Designing a minibinder against a Xanthomonas RelE/ParE family toxin

Target, a type II toxin-antitoxin system RelE/ParE family toxin from Xanthomonas: MSENDSSKKPAAKVRQLIWSKAVQRELQDLPAVKRNEFLVNLQMVCQGLPPAMKHEKLQAAGKGVIELKINGSPAYRCMYVERKNGSVVVLHATSKTGQGPDRQLIATTAERLKQLGADQ

Starting minibinder: QKKLSPSFLQLLFEMIGEADRDNYKLFIKVLKKIKKYLDPPLKEIVDDFIDHLEKLKNKKSPKYNKGKTKEEFQEYKDKFEKALNQ

Predicted structure:
Amino acid sequence: MSENDSSKKPAAKVRQLIWSKAVQRELQDLPAVKRNEFLVNLQMVCQGLPPAMKHEKLQAAGKGVIELKINGSPAYRCMYVERKNGSVVVLHATSKTGQGPDRQLIATTAERLKQLGADQ
Amino acid sequence: QKKLSPSFLQLLFEMIGEADRDNYKLFIKVLKKIKKYLDPPLKEIVDDFIDHLEKLKNKKSPKYNKGKTKEEFQEYKDKFEKALNQ
């Protein structure tokens, strides 16, 4: 009946890392090493620090979208946006199998950014 | 931010403790970037941890022991948490 109250202590952190169930599955589908690289960098962003890994603005997907980049064969990408309240919303995480422009990952990211604004 | 949250730093140490050796290069980069925002003794503990990770990253031993490495990382985490509470 009674339980420990230590599990309910308020956290002082304001910024949260948020993603949908679809993004959760995408992250789970990545190799663990690559997923961990994205996650630690996203947590740095939650602290107000720039990512320590390669990253670029992805204007084609929408205003404020940042693309975290792991190069290689295959390459990996993780797209996120920061909200005004400081939360970091991950929009898409995927392997990159092609050599050319990533029309599909851009379209997916843009669609999810649009859904985020429409639902909020 | 001039100060990093204690909960983030604790989480970072937990992630490193569970990481594969292939991730150590990344965590070295992250630790080098964040130590700029730490004061002694936290900064010194992080410097020692970076040196430890550099050795493990470059070790060519076929007897790499993940369990022993986790015990070693726990020692750094405990030292860090003790210093953080001061």

All structures and outcomes here are computed rather than measured, so real binding may differ.

1. What do L4N and S5L do in the binder's N-terminal loop? Prediction: The modelled interface deteriorates, and the starting design remains the current lead. Binder S5 hydrogen bonds to target Q47 through both backbone and side chain, whereas leucine has no hydroxyl and only grazes target Q47 and L49. Binder position 4 makes little contact either way. The lost bonds are the likelier cause, despite new ones from binder N23 and K29.

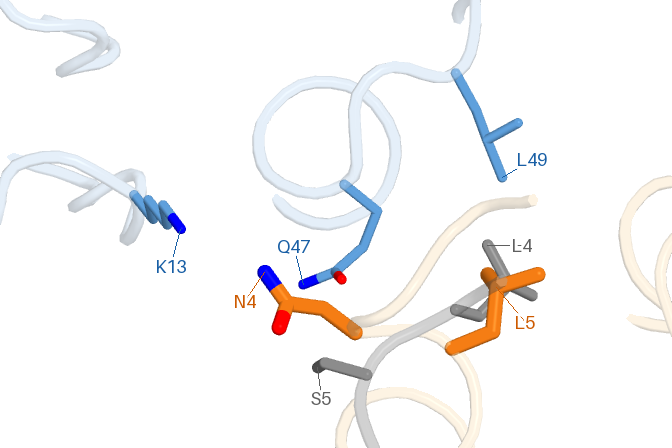
L4N and S5L, with old side chains in gray, new ones in orange, and target K13, Q47 and L49 in blue. Here and below, any dashes link polar atoms that lie close in one sampled model; the text follows the consensus of the predictions, so the two can differ.

2. How does the mutant with F8L and I34R fare? Prediction: Predicted affinity falls sharply, and no reliable bound arrangement emerges. In the current lead, F8 on helix 1 lies against target Q43, M44 and Q47, while I34 on helix 2 skims target M44 and L49. Losing the broad ring or placing a charge beside hydrophobic side chains could each be responsible.

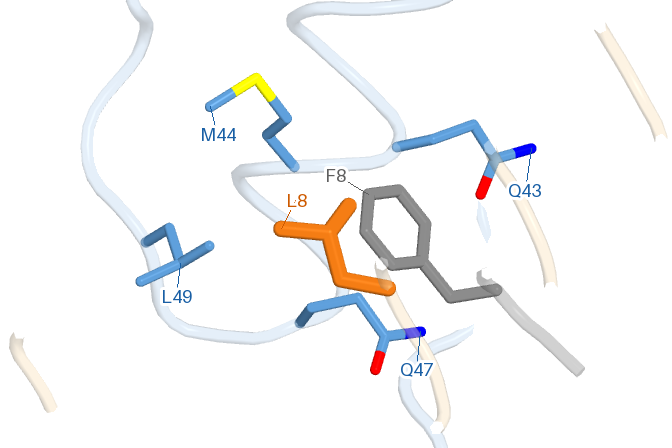
F8L with target Q43, M44, Q47 and L49.

3. What follows from Q1T with F27M? Prediction: The pair is predicted to diminish binding. Binder position 1 has no lasting contact before or after. On helix 2, F27 rests on target V40, but methionine does not, and neighboring binder L26 leaves that valine too. A rigid ring may hold this hydrophobic cluster together better than a flexible chain.

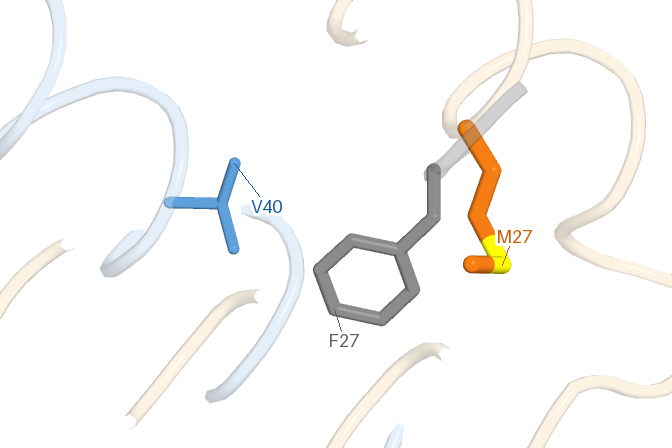
F27M beside target V40.

4. What if D20E lengthens an acidic side chain between the binder's first two helices? Prediction: Predicted affinity rises, and this mutant becomes the current lead. Both aspartate and glutamate touch target V33, while binder K29 gains a hydrogen bond to the backbone of target A52. The extra methylene may let the loop and helix settle more comfortably, though the local contact alone does not explain the gain.

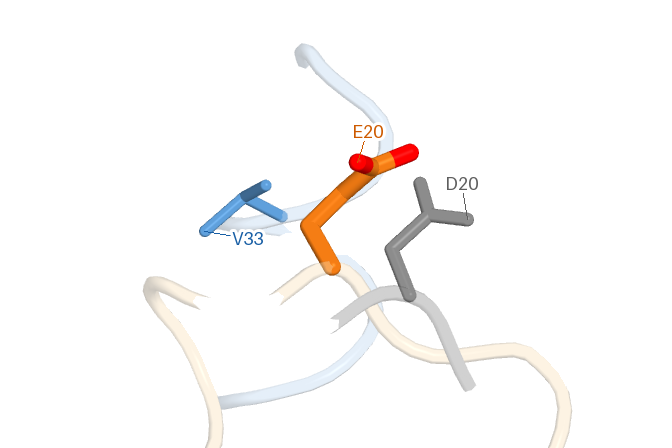
D20E beside target V33.

5. What happens when L4M, M15Q, D22P and L26R come together? Prediction: The predicted effect is strongly negative, with no dependable placement of the binder. In the current lead, L4 meets target L49, M15 covers target L39 and V40, D22 touches target V33, and L26 lies on target E37 and V40. Glutamine may weaken a hydrophobic contact, and proline may reshape the start of helix 2, but no single change can be blamed.

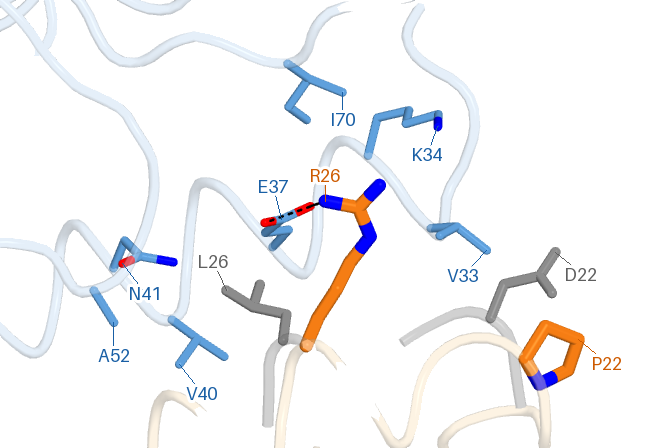
L26R and D22P with target residues including V33, E37 and V40.

6. How do P6K and K33I affect the complex? Prediction: The modelled interface improves, and both join D20E in the current lead. Binder position 6, on helix 1, has no stable target contact in either form. On helix 2, isoleucine meets target M44 and A52 just as lysine does, although binder F8 loses target M44. An uncharged side chain plausibly suits this nonpolar patch better, but neither change is tested alone.

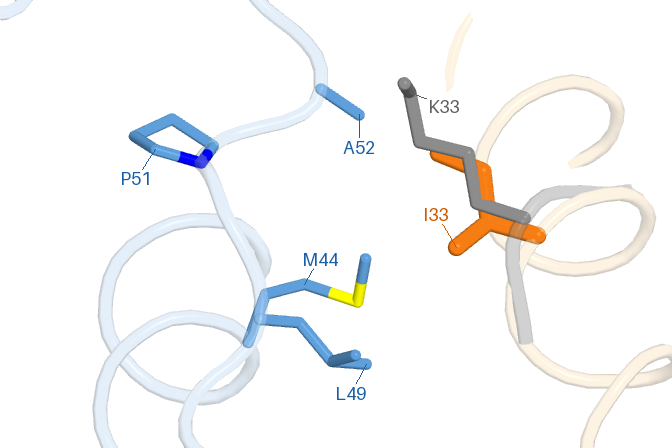
K33I with target M44, L49, P51 and A52.

7. What comes of E14D and M15Y on binder helix 1? Prediction: Predicted affinity falls. Binder position 14 stays out of steady contact, and tyrosine takes over methionine's contacts with target L39 and V40. Helix 2 gains contacts with target E37 and M53, but binder D22 and N23 no longer lean on target V33, and binder L26 leaves target V40. Accommodating the bulkier ring may force this exchange.

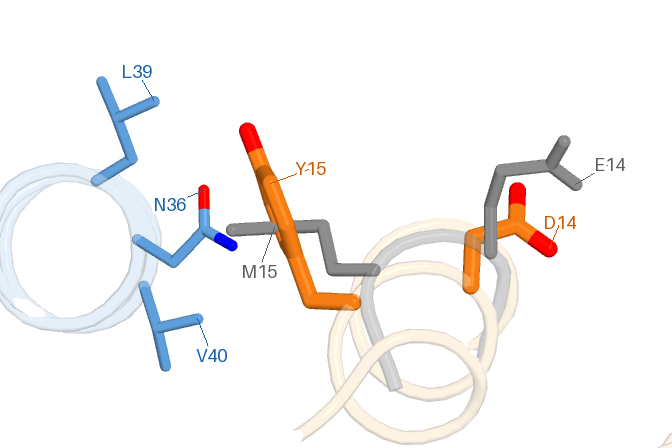
M15Y and E14D with target N36, L39 and V40.

8. What if the binder's N-terminal loop takes K2E and L4Y? Prediction: These changes are predicted to diminish binding. Binder K2 hydrogen bonds to the backbone of target Q47 and lies against target L49, and glutamate does neither. Tyrosine only brushes target Q47, where leucine sits snugly. The binder also shifts, and its S5 loses its bonds to target Q47, which may be the more important cost.

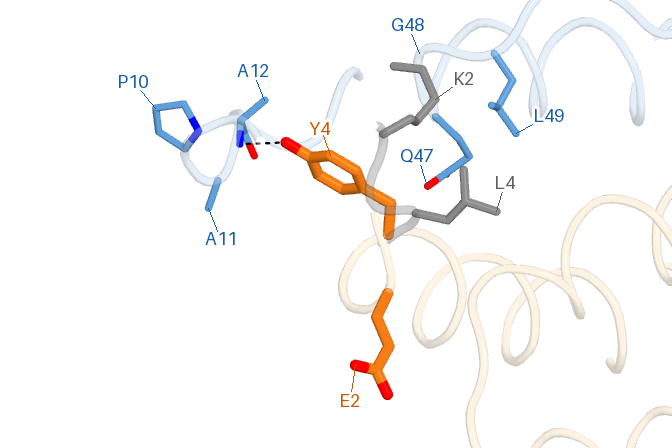
L4Y and K2E with target residues including Q47, G48 and L49.

9. What is the effect of F27Q and Y37H on binder helix 2? Prediction: The predicted effect is negative. Histidine keeps tyrosine's contact with target L49, but glutamine gives up phenylalanine's contact with target V40. Despite gains elsewhere, binder S5 loses a bond to target Q47, and binder E20 and D22 leave target V33. As with F27M, losing the ring is a reasonable suspect.

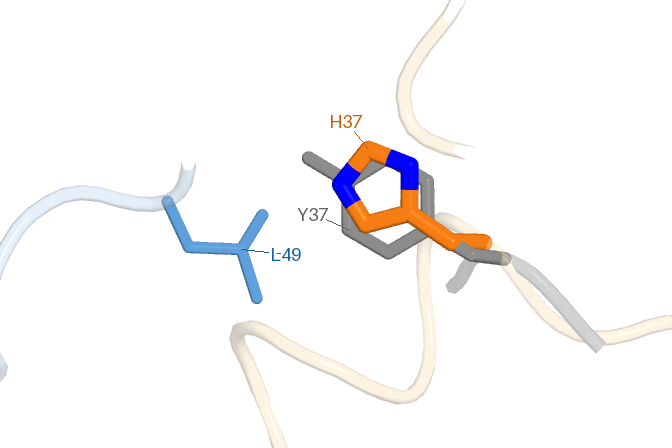
Y37H beside target L49.

10. How does the binder respond to F8G with Y37P? Prediction: The modelled interface deteriorates badly. Glycine scarcely reaches target Q43 and Q47, which binder F8 covers, and proline abandons the contact of binder Y37 with target L49. The binder moves on the target as well. Both replacements remove an aromatic ring and tend to destabilize helices, so packing and fold may suffer together.

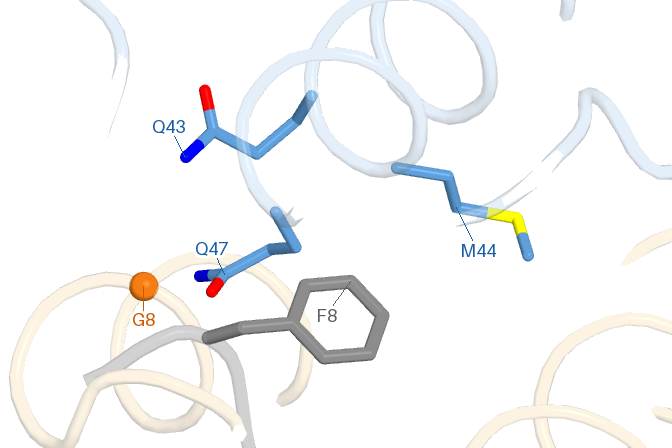
F8G with target Q43, M44 and Q47.

11. What does K2W do on its own? Prediction: Predicted affinity falls. Tryptophan in this binder loop still touches target L49 but lacks lysine's hydrogen bond to the backbone of target Q47. Farther away, binder D22 loses target V33. The large ring may fit awkwardly at this edge, though the contacts do not settle the cause.

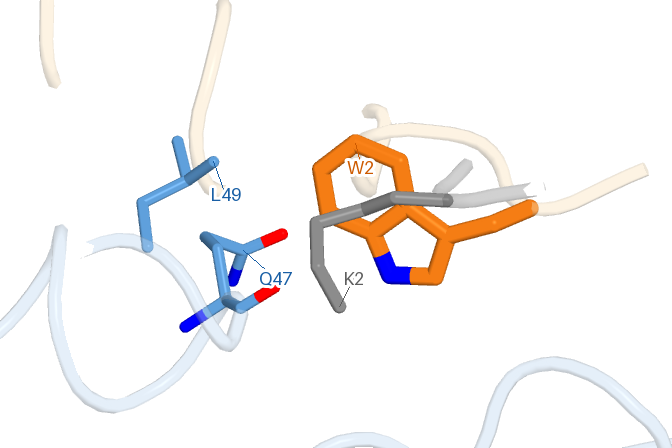
K2W with target Q47 and L49, the old binder superimposed on the new pose.

12. How does a mutant combining K2E, L4M, L12K and F27A compare? Prediction: It is predicted to diminish binding greatly, and its position on the target becomes uncertain. In the current lead, K2 and L4 engage target Q47, while L12 on helix 1 grazes target V40 and F27 presses against it. Adding a charge near that valine while removing a ring could undo the hydrophobic cluster, although the loop changes may contribute.

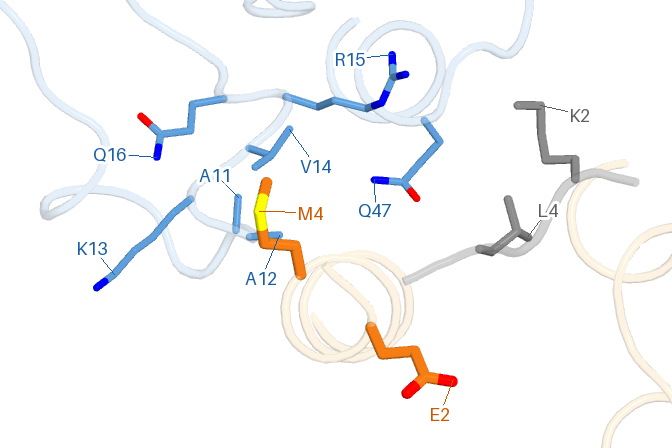
L4M and K2E with target A11 through Q16 and Q47, the mutant superimposed on the earlier design's pose.

13. What about K2R, which keeps the positive charge? Prediction: Predicted affinity is essentially unchanged, and the current lead keeps lysine. Arginine holds neither of lysine's contacts with target Q47 and L49, while binder N23 gains a hydrogen bond to target N36. Those lysine contacts therefore seem dispensable or replaceable, suggesting that the cost of K2W involves more than a missing bond.

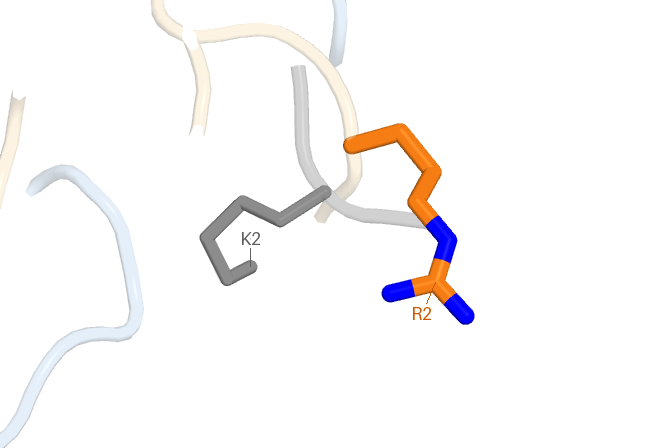
K2R, with the old binder superimposed on the new pose and no target residue near enough to draw.

14. What does N23Y do near the start of binder helix 2? Prediction: The predicted effect is strongly negative. Asparagine touches target V33 and hydrogen bonds to its backbone. Tyrosine keeps the touch and adds packing and a hydrogen bond with target N36, but the backbone bond disappears, and binder L11 parts from target Q43. This site seems to prefer a slim amide that can reach the target's main chain.

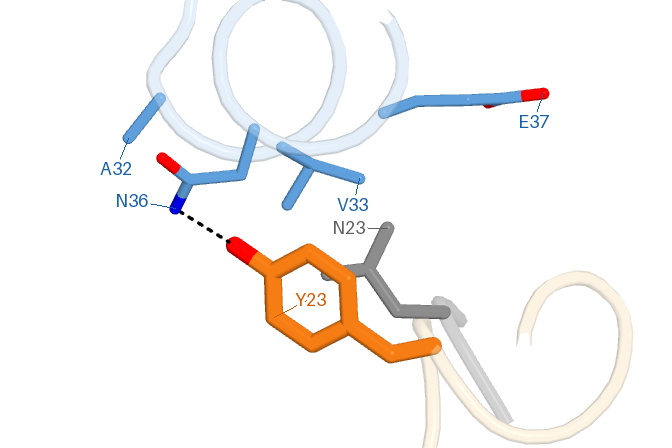
N23Y with target A32, V33, N36 and E37.

15. What happens with the adjacent changes L26Y and F27V? Prediction: Predicted affinity falls steeply. Tyrosine retains leucine's contact with target E37, reaches target A52 and hydrogen bonds to target N41, yet neither new residue holds target V40. Binder L11, M15 and E20 also lose contacts. Uncovering the target's valine probably outweighs the additions, in keeping with the other mutants that replace binder F27.

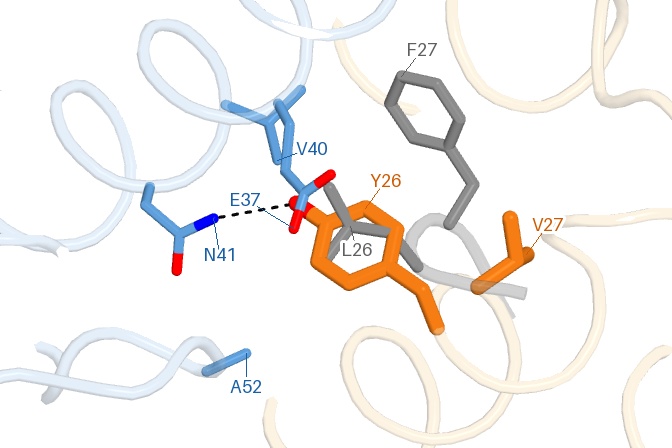
L26Y and F27V with target E37, V40, N41 and A52.

16. What results from N23Q, L26R, V30A and F49L together? Prediction: The set is predicted to boost binding, and all four enter the current lead. Glutamine preserves asparagine's bond to the backbone of target V33 and adds one to target E37. Arginine gives up leucine's contact with target V40 but forms a salt bridge with target E37 and touches target M53. Alanine keeps target M44 while releasing target V40, and binder position 49, on helix 3, has no steady target contact. The binder shifts, bringing its L11 onto target V40. Polar partners for the target's acidic E37 are a plausible source of the gain, though no change is isolated. L26R also appears in mutant 5, so its company evidently matters.

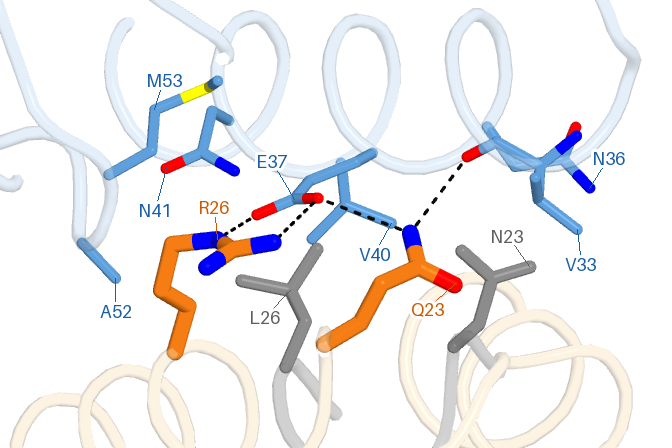
L26R and N23Q with target residues including V33, E37, V40 and M53.

17. What if L11S accompanies the reversal A30V? Prediction: The modelled interface deteriorates severely, so neither change is kept. Valine regains target V40 alongside target M44, but serine only brushes target Q43, whereas binder L11 covers both target V40 and Q43. Binder Q23 also loses its bond to target E37, and binder E20 and K29 lose contacts. Since earlier leads carry V30, the small polar serine is the likelier culprit, although valine might crowd the shifted arrangement.

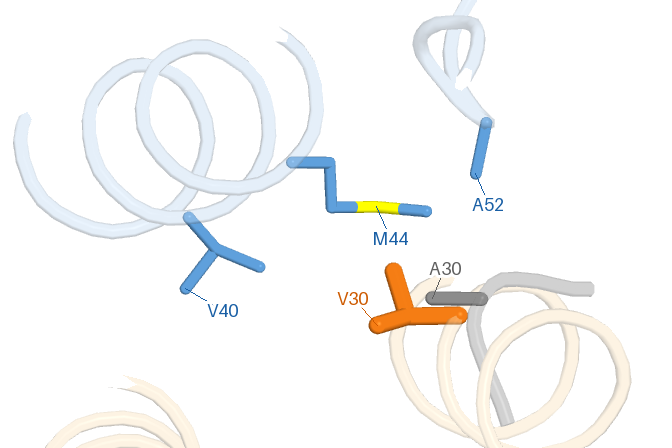
A30V with target V40, M44 and A52.

The best design overall is mutant 16, which carries P6K, D20E, N23Q, L26R, V30A, K33I and F49L. Its predicted binding is far better than the starting design's, and its interface is modelled with confidence.

Final minibinder: QKKLSKSFLQLLFEMIGEAERDQYKRFIKALKIIKKYLDPPLKEIVDDLIDHLEKLKNKKSPKYNKGKTKEEFQEYKDKFEKALNQ

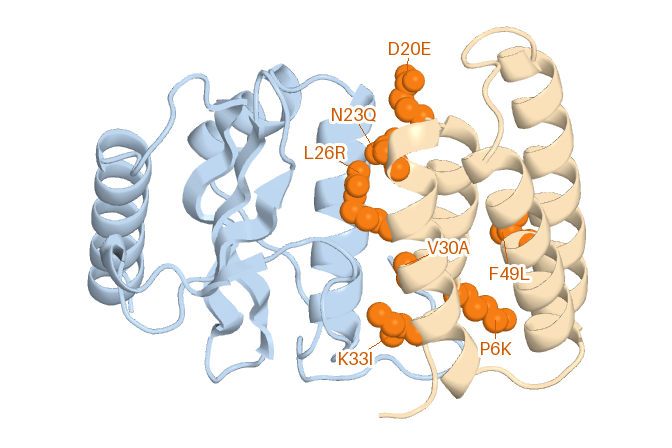
The whole final complex, with the target pale blue, the binder pale orange, and side chains that differ from the start as orange spheres.

What does this target want from a binder? The predictions favor two helices that lay hydrophobic side chains around target V40 and M44. Binder F8, L11 and M15 do this from helix 1, and F27, A30 and I33 from helix 2, with binder I33 and Y37 extending the cover to target L49. At the edges they favor polar partners: binder S5 for target Q47, an amide at binder position 23 for the backbone of target V33, and, in the final combination, binder Q23 and R26 for target E37. Glutamate is preferred to aspartate at binder position 20.

The predictions disfavor tryptophan at binder position 2 and tyrosine at 23. They also argue against replacing binder S5, M15 or F27, shrinking binder F8 or L11, and putting glycine, proline or charge into the hydrophobic face, although those lessons come from combined changes.